# Minibinder mutations against Leptolyngbya adenylate kinase

The target was adenylate kinase from Leptolyngbya.

Target sequence: MTVQLIFLGLETASVNTQAAILSKQLGIPHISMIHLFSQFMRDRLCSDLQAILPSDTISPDTEKLAMLEVRLRQSDTRQGWILTDFPQCFTQAQSLHLLLEYMGYSQPQALYLSLTKHDLLERLSADQLAWNQRLLSPVIEYYQELDCLMMVDANTTPSIINEKILDRLQITILA

Starting minibinder, the first baseline: SRLERAKKLLENVREVYEYFAPIYEEFRHIPDSEIAKEVKDLLELLKEYEKILEEIIAEEEAK

Co-folded model of the target and the binder:
């Protein structure tokens, strides 16, 4: 069966670390919207500085969904994929659902990596944490309502978190 | 005009910087992270572009 996962968490670095580990173990790509969007902006701003640019405001959702569609049409995603850094809010989660349905993908599983508030505040300011929680909580509820959410306690070492993820996915690592 | 386009691009450069800066702060303690390196390189580029655009705007306003 194809493995299609959305990793969620309030602390971005931990989420991306676990996704990268699992990607390597399963031989499926880790698709980071941070990476996709940073590359897009680097290319666009380089071009804009050299030329007279129409002054349209960058639309994060429209361009991000287009970038994701292009990425998911590449052949290396046929056996599965792990998405991080998108969706970051409810509207993005709804748009992702529509995109995947349009492309003929089944509903992916969302995996939320939970950390204590104490651990989160060692990495994030209180304002950033509150902002991230405000945007992400409706996303978590959305996937809970779809019965597509797995919660993983991430208050331990990366190797133990990885074992918990593999256990929740019921996957045995092949050597 | 060139002045108006430069001001608009500067606004875009600053908006992109504000988007990625907090993301980098979450990754800065993970030195082998490919994402952290890419975001850091982008933030440095944005500061370079900001300086260039501020110089262009100053020149156009002096005319």
């Amino acid at each position: 069966m194809t493995v299609q996962l959305i990793f969620l968490g309030l602390e971005t670095a931990s989420v991306n670390t676990q996704a990268a580990i699992l990607s390597k173990q399963l031989g499926i790509p880790h698709i980071s919207m941070i990476h996709l969007f940073s590359q897009f902006m680097r290319d666009r701003l380089c071009s804009d500085l050299q030329a007279i640019l129409p002054s349209d405001t960058i639309s994060p959702d429209t361009e991000k969904l287009a970038m994701l569609e292009v990425r998911l049409r590449q052949s290396d995603t046929r056996q599965g994929w792990i998405l991080t850094d998108f969706p970051q809010c409810f509207t993005q989660a709804q748009s992702l659902h529509l995109l995947l349905e349009y492309m003929g993908y089944s509903q992916p599983q969302a995996l939320y990596l939970s950390l204590t508030k104490h651990d989160l505040l060692e990495r994030l300011s209180a304002d950033q944490l509150a902002w991230n929680q405000r945007l992400l909580s409706p996303v978590i509820e959305y996937y809970q309502e779809l019965d597509c959410l797995m919660m993983v306690d991430a208050n331990t070492t990366p190797s133990i978190i990885n074992e918990k993820i593999l256990d929740r996915l019921q996957i045995t690592i092949l050597a | 005009s060139r002045l108006e386009r430069a001001k608009k691009l500067l606004e875009n450069v600053r908006e992109v910087y504000e988007y990625f800066a907090p993301i980098y702060e979450e990754f800065r303690h993970i030195p082998d992270s490919e994402i952290a390196k890419e975001v850091k390189d982008l933030l440095e580029l944005l500061k370079e572009y900001e300086k260039i655009l501020e110089e262009i705007i100053a020149e156009e306003e002096a005319k």

All structures and effects on binding described here were computed predictions, not measurements.

## 1. Position 56

The first design put arginine in place of Ile56, a residue on the binder's second helix with no steady target contact. The mutation was predicted to be tolerated. Arg56 reached the target's Ile52 without evident benefit, and the baseline stayed.

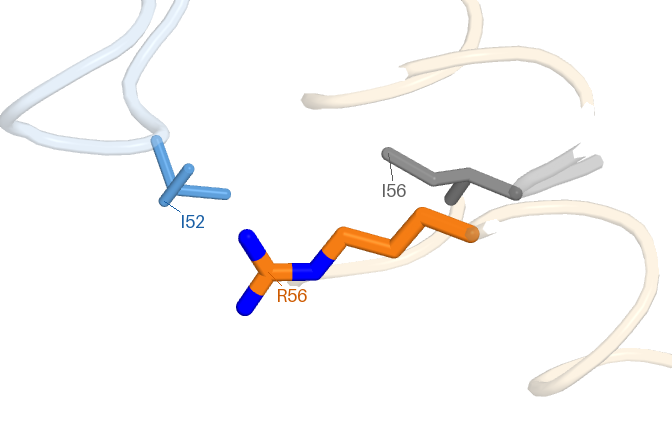
Arginine in place of Ile56 near target Ile52, with the old side chain gray, the new one orange and target residues blue. Only one of the repeated predictions is pictured each time, with dashes for its possible hydrogen bonds; a bond that most other predictions lack is treated as absent in the text.

## 2. Positions 5 and 20

On the first helix, lysine went in place of Arg5, which touched target Ile52, and arginine in place of Phe20, which rested on target Phe37 and Ser38. The pair was predicted to be damaging and was dropped. No reliable pose emerged. A charge against Phe37 was a plausible cause, though neither mutation was isolated.

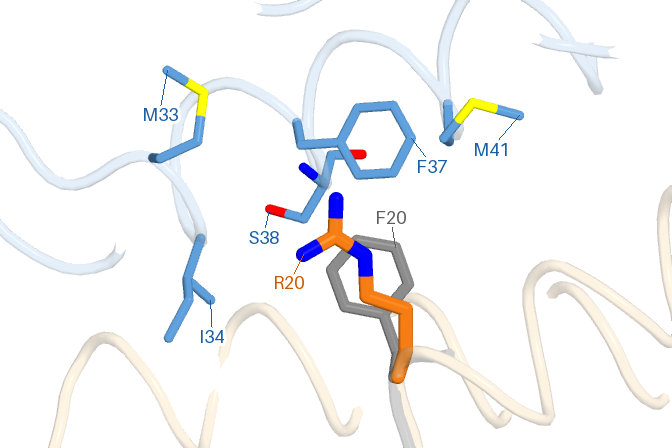
Arginine in place of Phe20, overlaid on the baseline pose near target Phe37 and Ser38.

## 3. Positions 2 and 27

This design had tyrosine in place of Arg2, which lacked a steady contact, and histidine in place of Phe27, which lay against target Thr12, Ala13, Asn16 and Ile34. Both together were predicted to be tolerated, leaving the baseline unchanged. Tyr2 met target Ile52, while the smaller His27 kept only Thr12 and Ala13, so gains and losses may have cancelled.

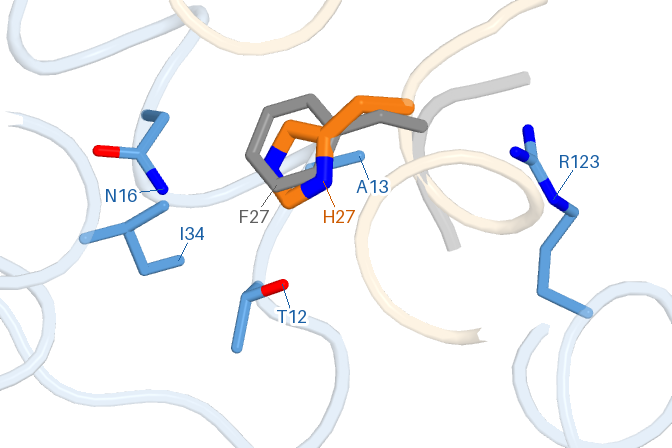
Histidine in place of Phe27, with target Thr12, Ala13, Asn16 and Ile34.

## 4. Positions 20 and 42

Tyrosine was tried in place of Phe20, the partner of target Phe37 and Ser38, with isoleucine in place of Leu42, which touched target Ser38 and Arg42 from the second helix. Predicted to be damaging, the combination was discarded. Its pose was uncertain; either the added hydroxyl or the altered branching could have disturbed packing around Ser38.

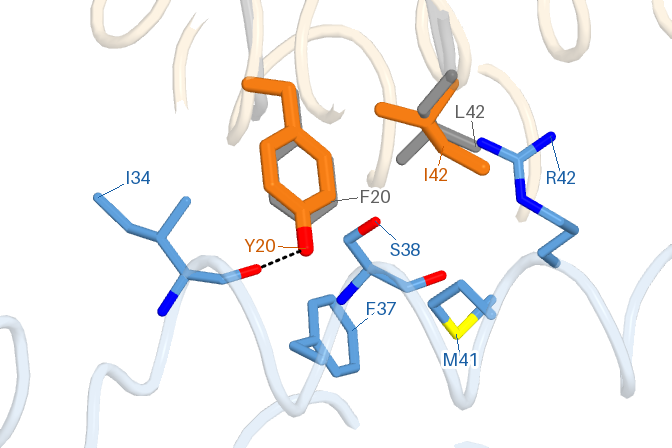
Tyrosine in place of Phe20 and isoleucine in place of Leu42, around target Phe37, Ser38 and Arg42.

## 5. Positions 9 and 26

On the first helix, histidine went in place of Leu9, which touched target Asp48 and Leu49, and glutamine in place of Glu26, which hydrogen-bonded to target Thr12 and touched Leu124, near the like-charged Glu11. These mutations were predicted to be tolerated, and the baseline stood. His9 reached the target's Leu53–Ser55 stretch, bonding to the Leu53 backbone. Gln26 removed the like charge but kept only the backbone bond to Thr12, perhaps an even trade.

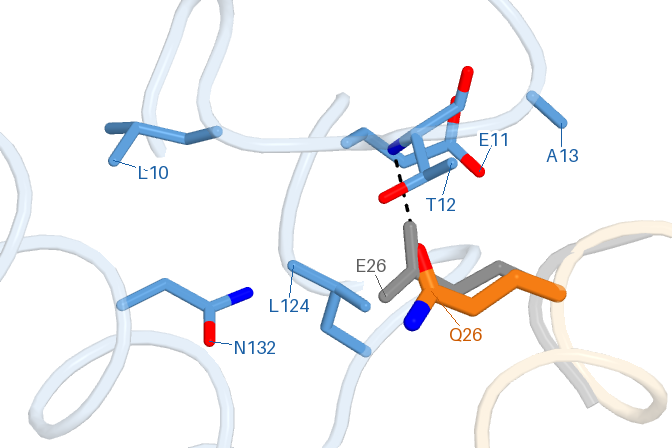
Glutamine in place of Glu26, with target Glu11, Thr12 and Leu124.

## 6. Positions 20 and 23

Tyrosine in place of Phe20, beside target Phe37 and Ser38, was now paired with serine in place of Ile23, which covered target Ile34. The design was predicted to be damaging and was set aside. No dependable pose was found. Both mutations added polarity at a largely hydrophobic patch, and either might have been responsible.

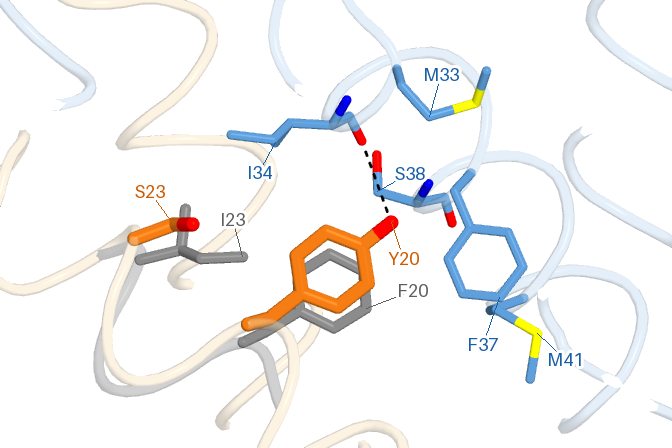
Tyrosine in place of Phe20 and serine in place of Ile23, near target Ile34, Phe37 and Ser38.

## 7. Positions 2 and 53

Tyrosine in place of Arg2, which had no steady partner, was combined with arginine in place of Leu53, a second-helix contact of target Leu49. This pair was predicted to be advantageous and became the baseline. The binder shifted: Tyr2 settled on target Pro54, Arg53 grazed target Asp48, and binder Glu38 gained a hydrogen bond to target Ser38. Ring stacking and charge attraction may both have helped.

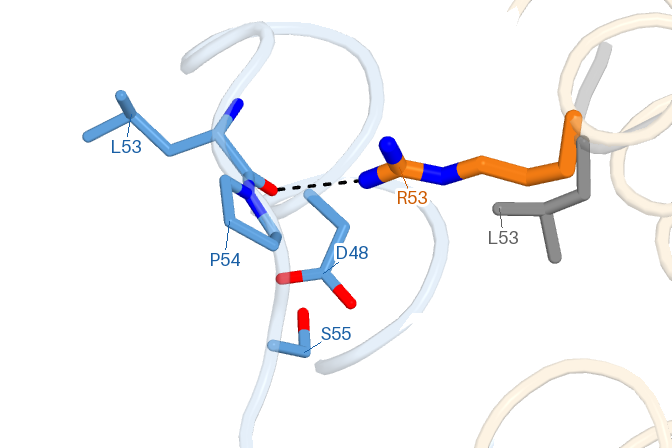
Arginine in place of Leu53 near target Asp48, with the old binder overlaid on the new pose.

## 8. Positions 26 and 42

Next came asparagine in place of Glu26, which bonded to target Thr12 and the Ala13 backbone, and phenylalanine in place of Leu42, which touched target Ser38, Met41 and Arg42. The result was predicted to be severely damaging, so the baseline remained. The pose became unreliable, possibly through lost reach at 26, excess bulk at 42, or both.

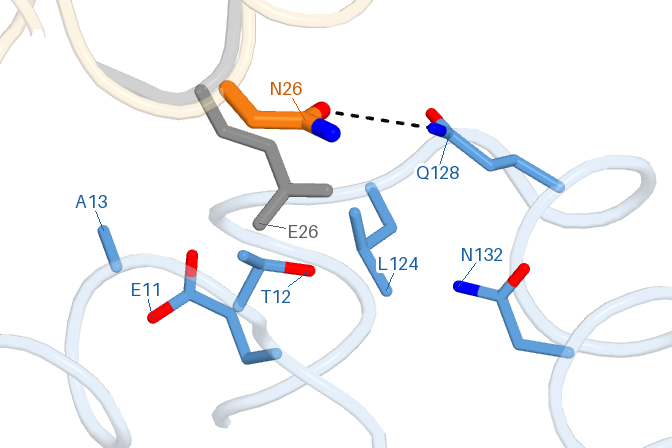
Asparagine in place of Glu26, with target Glu11, Thr12, Ala13 and Leu124.

## 9. Positions 5 and 27

Lysine went in place of Arg5, by then without a steady contact, and histidine in place of Phe27, which lay on target Thr12, Ala13 and Asn16. Predicted to be strongly advantageous, this design became the baseline. His27 hydrogen-bonded to Thr12, as phenylalanine's ring could not, and Lys5 brushed target Asp56 and Thr57. Credit could not be divided, and histidine's neutral showing in design 3 suggested that context mattered.

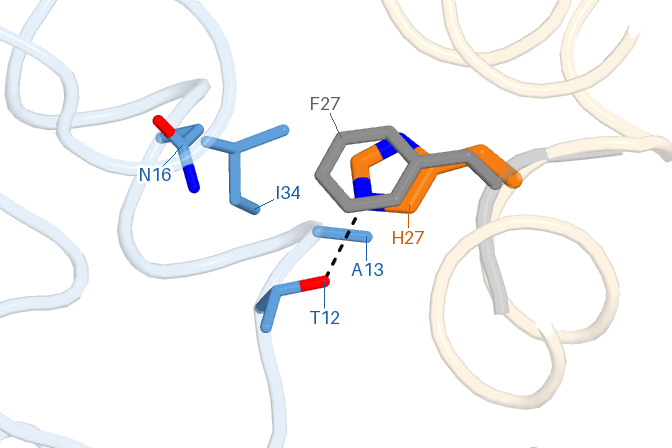
Histidine in place of Phe27, with target Thr12, Ala13 and Asn16.

## 10. Positions 9 and 49

This design placed isoleucine in place of Leu9, now against target Thr57 and Ile58, and methionine in place of Tyr49, which lay along target Leu45, Asp48 and Leu49 and hydrogen-bonded to Asp48. The pair was predicted to be highly damaging and was rejected. In a shifted pose, Ile9 met target Gln50, Met49 kept only Leu45, and binder Tyr2 left target Pro54. That end of the binder had apparently lost its anchorage.

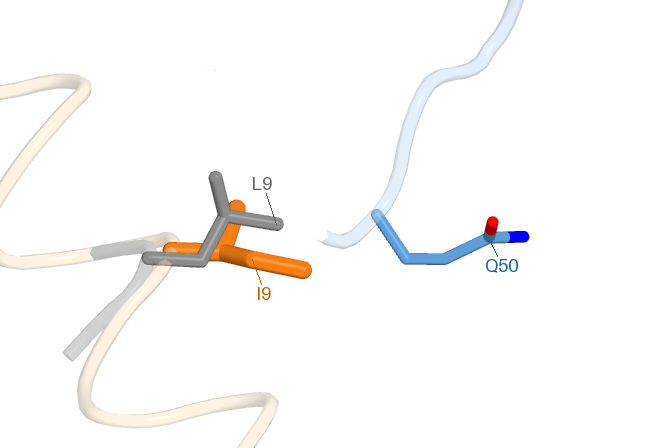
Isoleucine in place of Leu9 near target Gln50, with the old binder overlaid on the new pose.

## 11. Position 49

Methionine in place of Tyr49, the second-helix partner of target Leu45, Asp48 and Leu49, was then tried alone. It was predicted to be highly damaging, and tyrosine stayed. The pose shifted with the same losses, so this mutation sufficed to explain design 10. Methionine offered neither a broad ring nor a hydroxyl for Asp48, and both probably mattered.

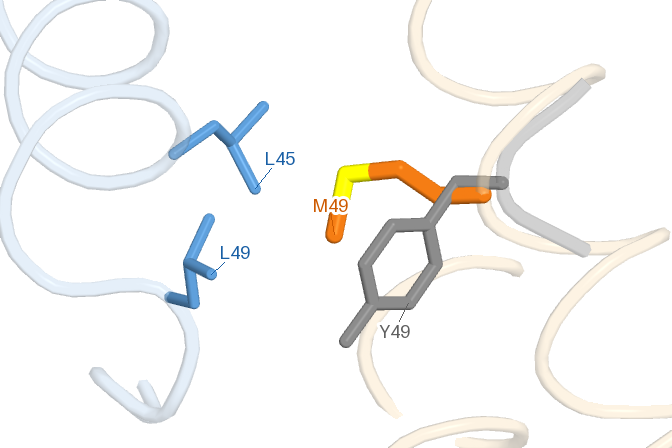
Methionine in place of Tyr49 near target Leu45 and Leu49, with the old binder overlaid on the new pose.

## 12. Position 42

The sole mutation was phenylalanine in place of Leu42, which sat against target Ser38 and Met41. It was predicted to be severely damaging and was not kept. No convincing pose remained, suggesting that the ring fitted poorly against the target helix and could have accounted for design 8.

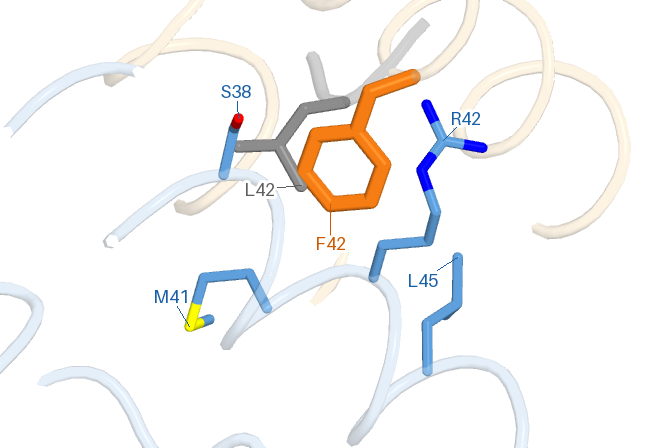
Phenylalanine in place of Leu42, with target Ser38, Met41, Arg42 and Leu45.

## 13. Position 26

Aspartate went in place of Glu26, which hydrogen-bonded to target Thr12 and touched Glu11 and Leu124. The prediction was strongly damaging, and glutamate was retained. Asp26 lost the bonds and packing yet stayed near the negative Glu11. Since the equally long glutamine had been tolerated in design 5, reach appeared to matter more than negative charge.

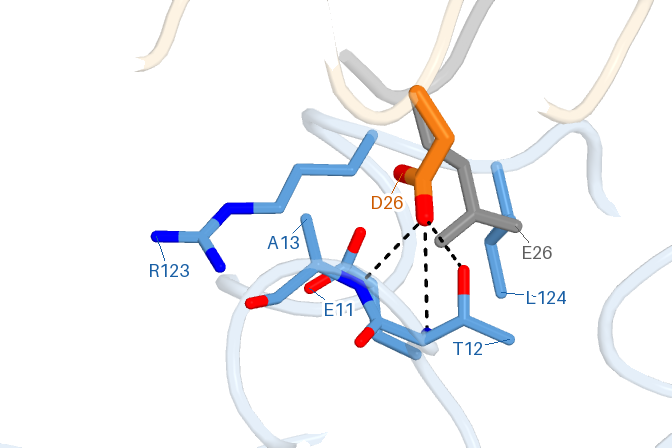
Aspartate in place of Glu26, with target Glu11, Thr12 and Leu124.

## 14. Position 56

Arginine in place of Ile56, which now skimmed target Ile52, was tried on the current baseline. Here it was predicted to be advantageous and was carried forward. Arg56 only grazed target Ala51, so the contacts did not explain the gain.

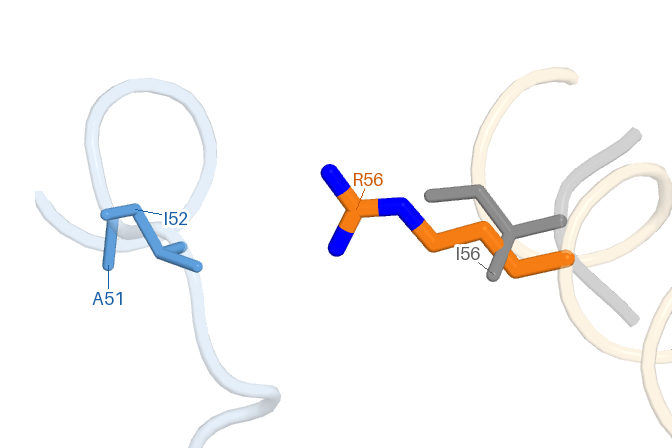
Arginine in place of Ile56, with target Ala51 and Ile52.

## 15. Position 9

Phenylalanine went in place of Leu9, which touched target Ile58. The mutation was predicted to be advantageous and joined the baseline. Phe9 kept Ile58 and added target Arg44, Leu45, Asp48 and Ser55, probably filling space between the target's helix and loop that leucine had left open.

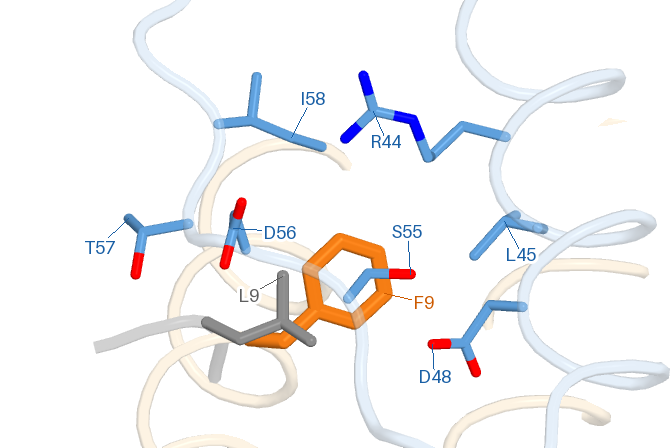
Phenylalanine in place of Leu9, among target Arg44, Leu45, Asp48, Ser55 and Ile58.

## 16. Positions 26 and 52

Arginine in place of Glu26, the hydrogen-bond partner of target Thr12, was combined with valine in place of Ile52, which rested on target Leu49. The design was predicted to be damaging, and the baseline held. Arg26 kept only target Leu124, and the shorter Val52 scarcely reached Leu49. Either loss could have outweighed any benefit of a positive charge near target Glu11.

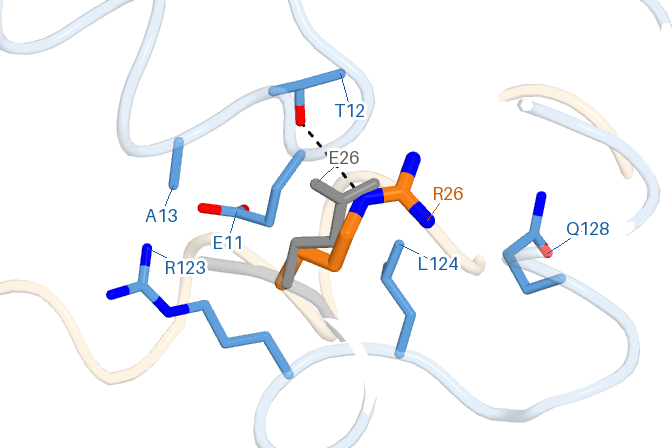
Arginine in place of Glu26, with target Glu11, Thr12 and Leu124.

## What the predictions favored

Design 15, carrying Tyr2, Lys5, Phe9, His27, Arg53 and Arg56, was the best overall, predicted to be far better than the start and modelled with a confident interface.

Final sequence: SYLEKAKKFLENVREVYEYFAPIYEEHRHIPDSEIAKEVKDLLELLKEYEKIREERIAEEEAK

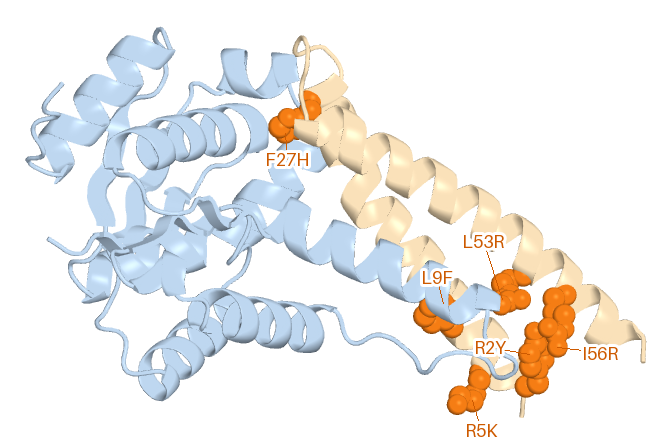
The final complex, with the target pale blue, the binder pale orange and side chains differing from the start as orange spheres.

At the centre, the predictions favored hydrophobic binder residues: Phe20 against target Phe37, Ile23 against Ile34, and Leu42 against Ser38 and Met41. At one end, they favored Glu26 and His27, polar side chains able to reach and hydrogen-bond to target Thr12.

At the other end, they favored aromatic rings: Tyr2 on target Pro54, Phe9 between helix and loop, and Tyr49 along target Leu45 and Leu49, bonded to Asp48. Positive residues complemented these, with binder Lys5 and Arg53 forming modelled salt bridges to target Asp56 and Asp48, respectively.

The clearest things to avoid were a shortened side chain at binder position 26, phenylalanine at 42 and methionine at 49. Polar replacements at 20 and 23, and arginine at 26, were also disfavored, though tested only alongside other mutations.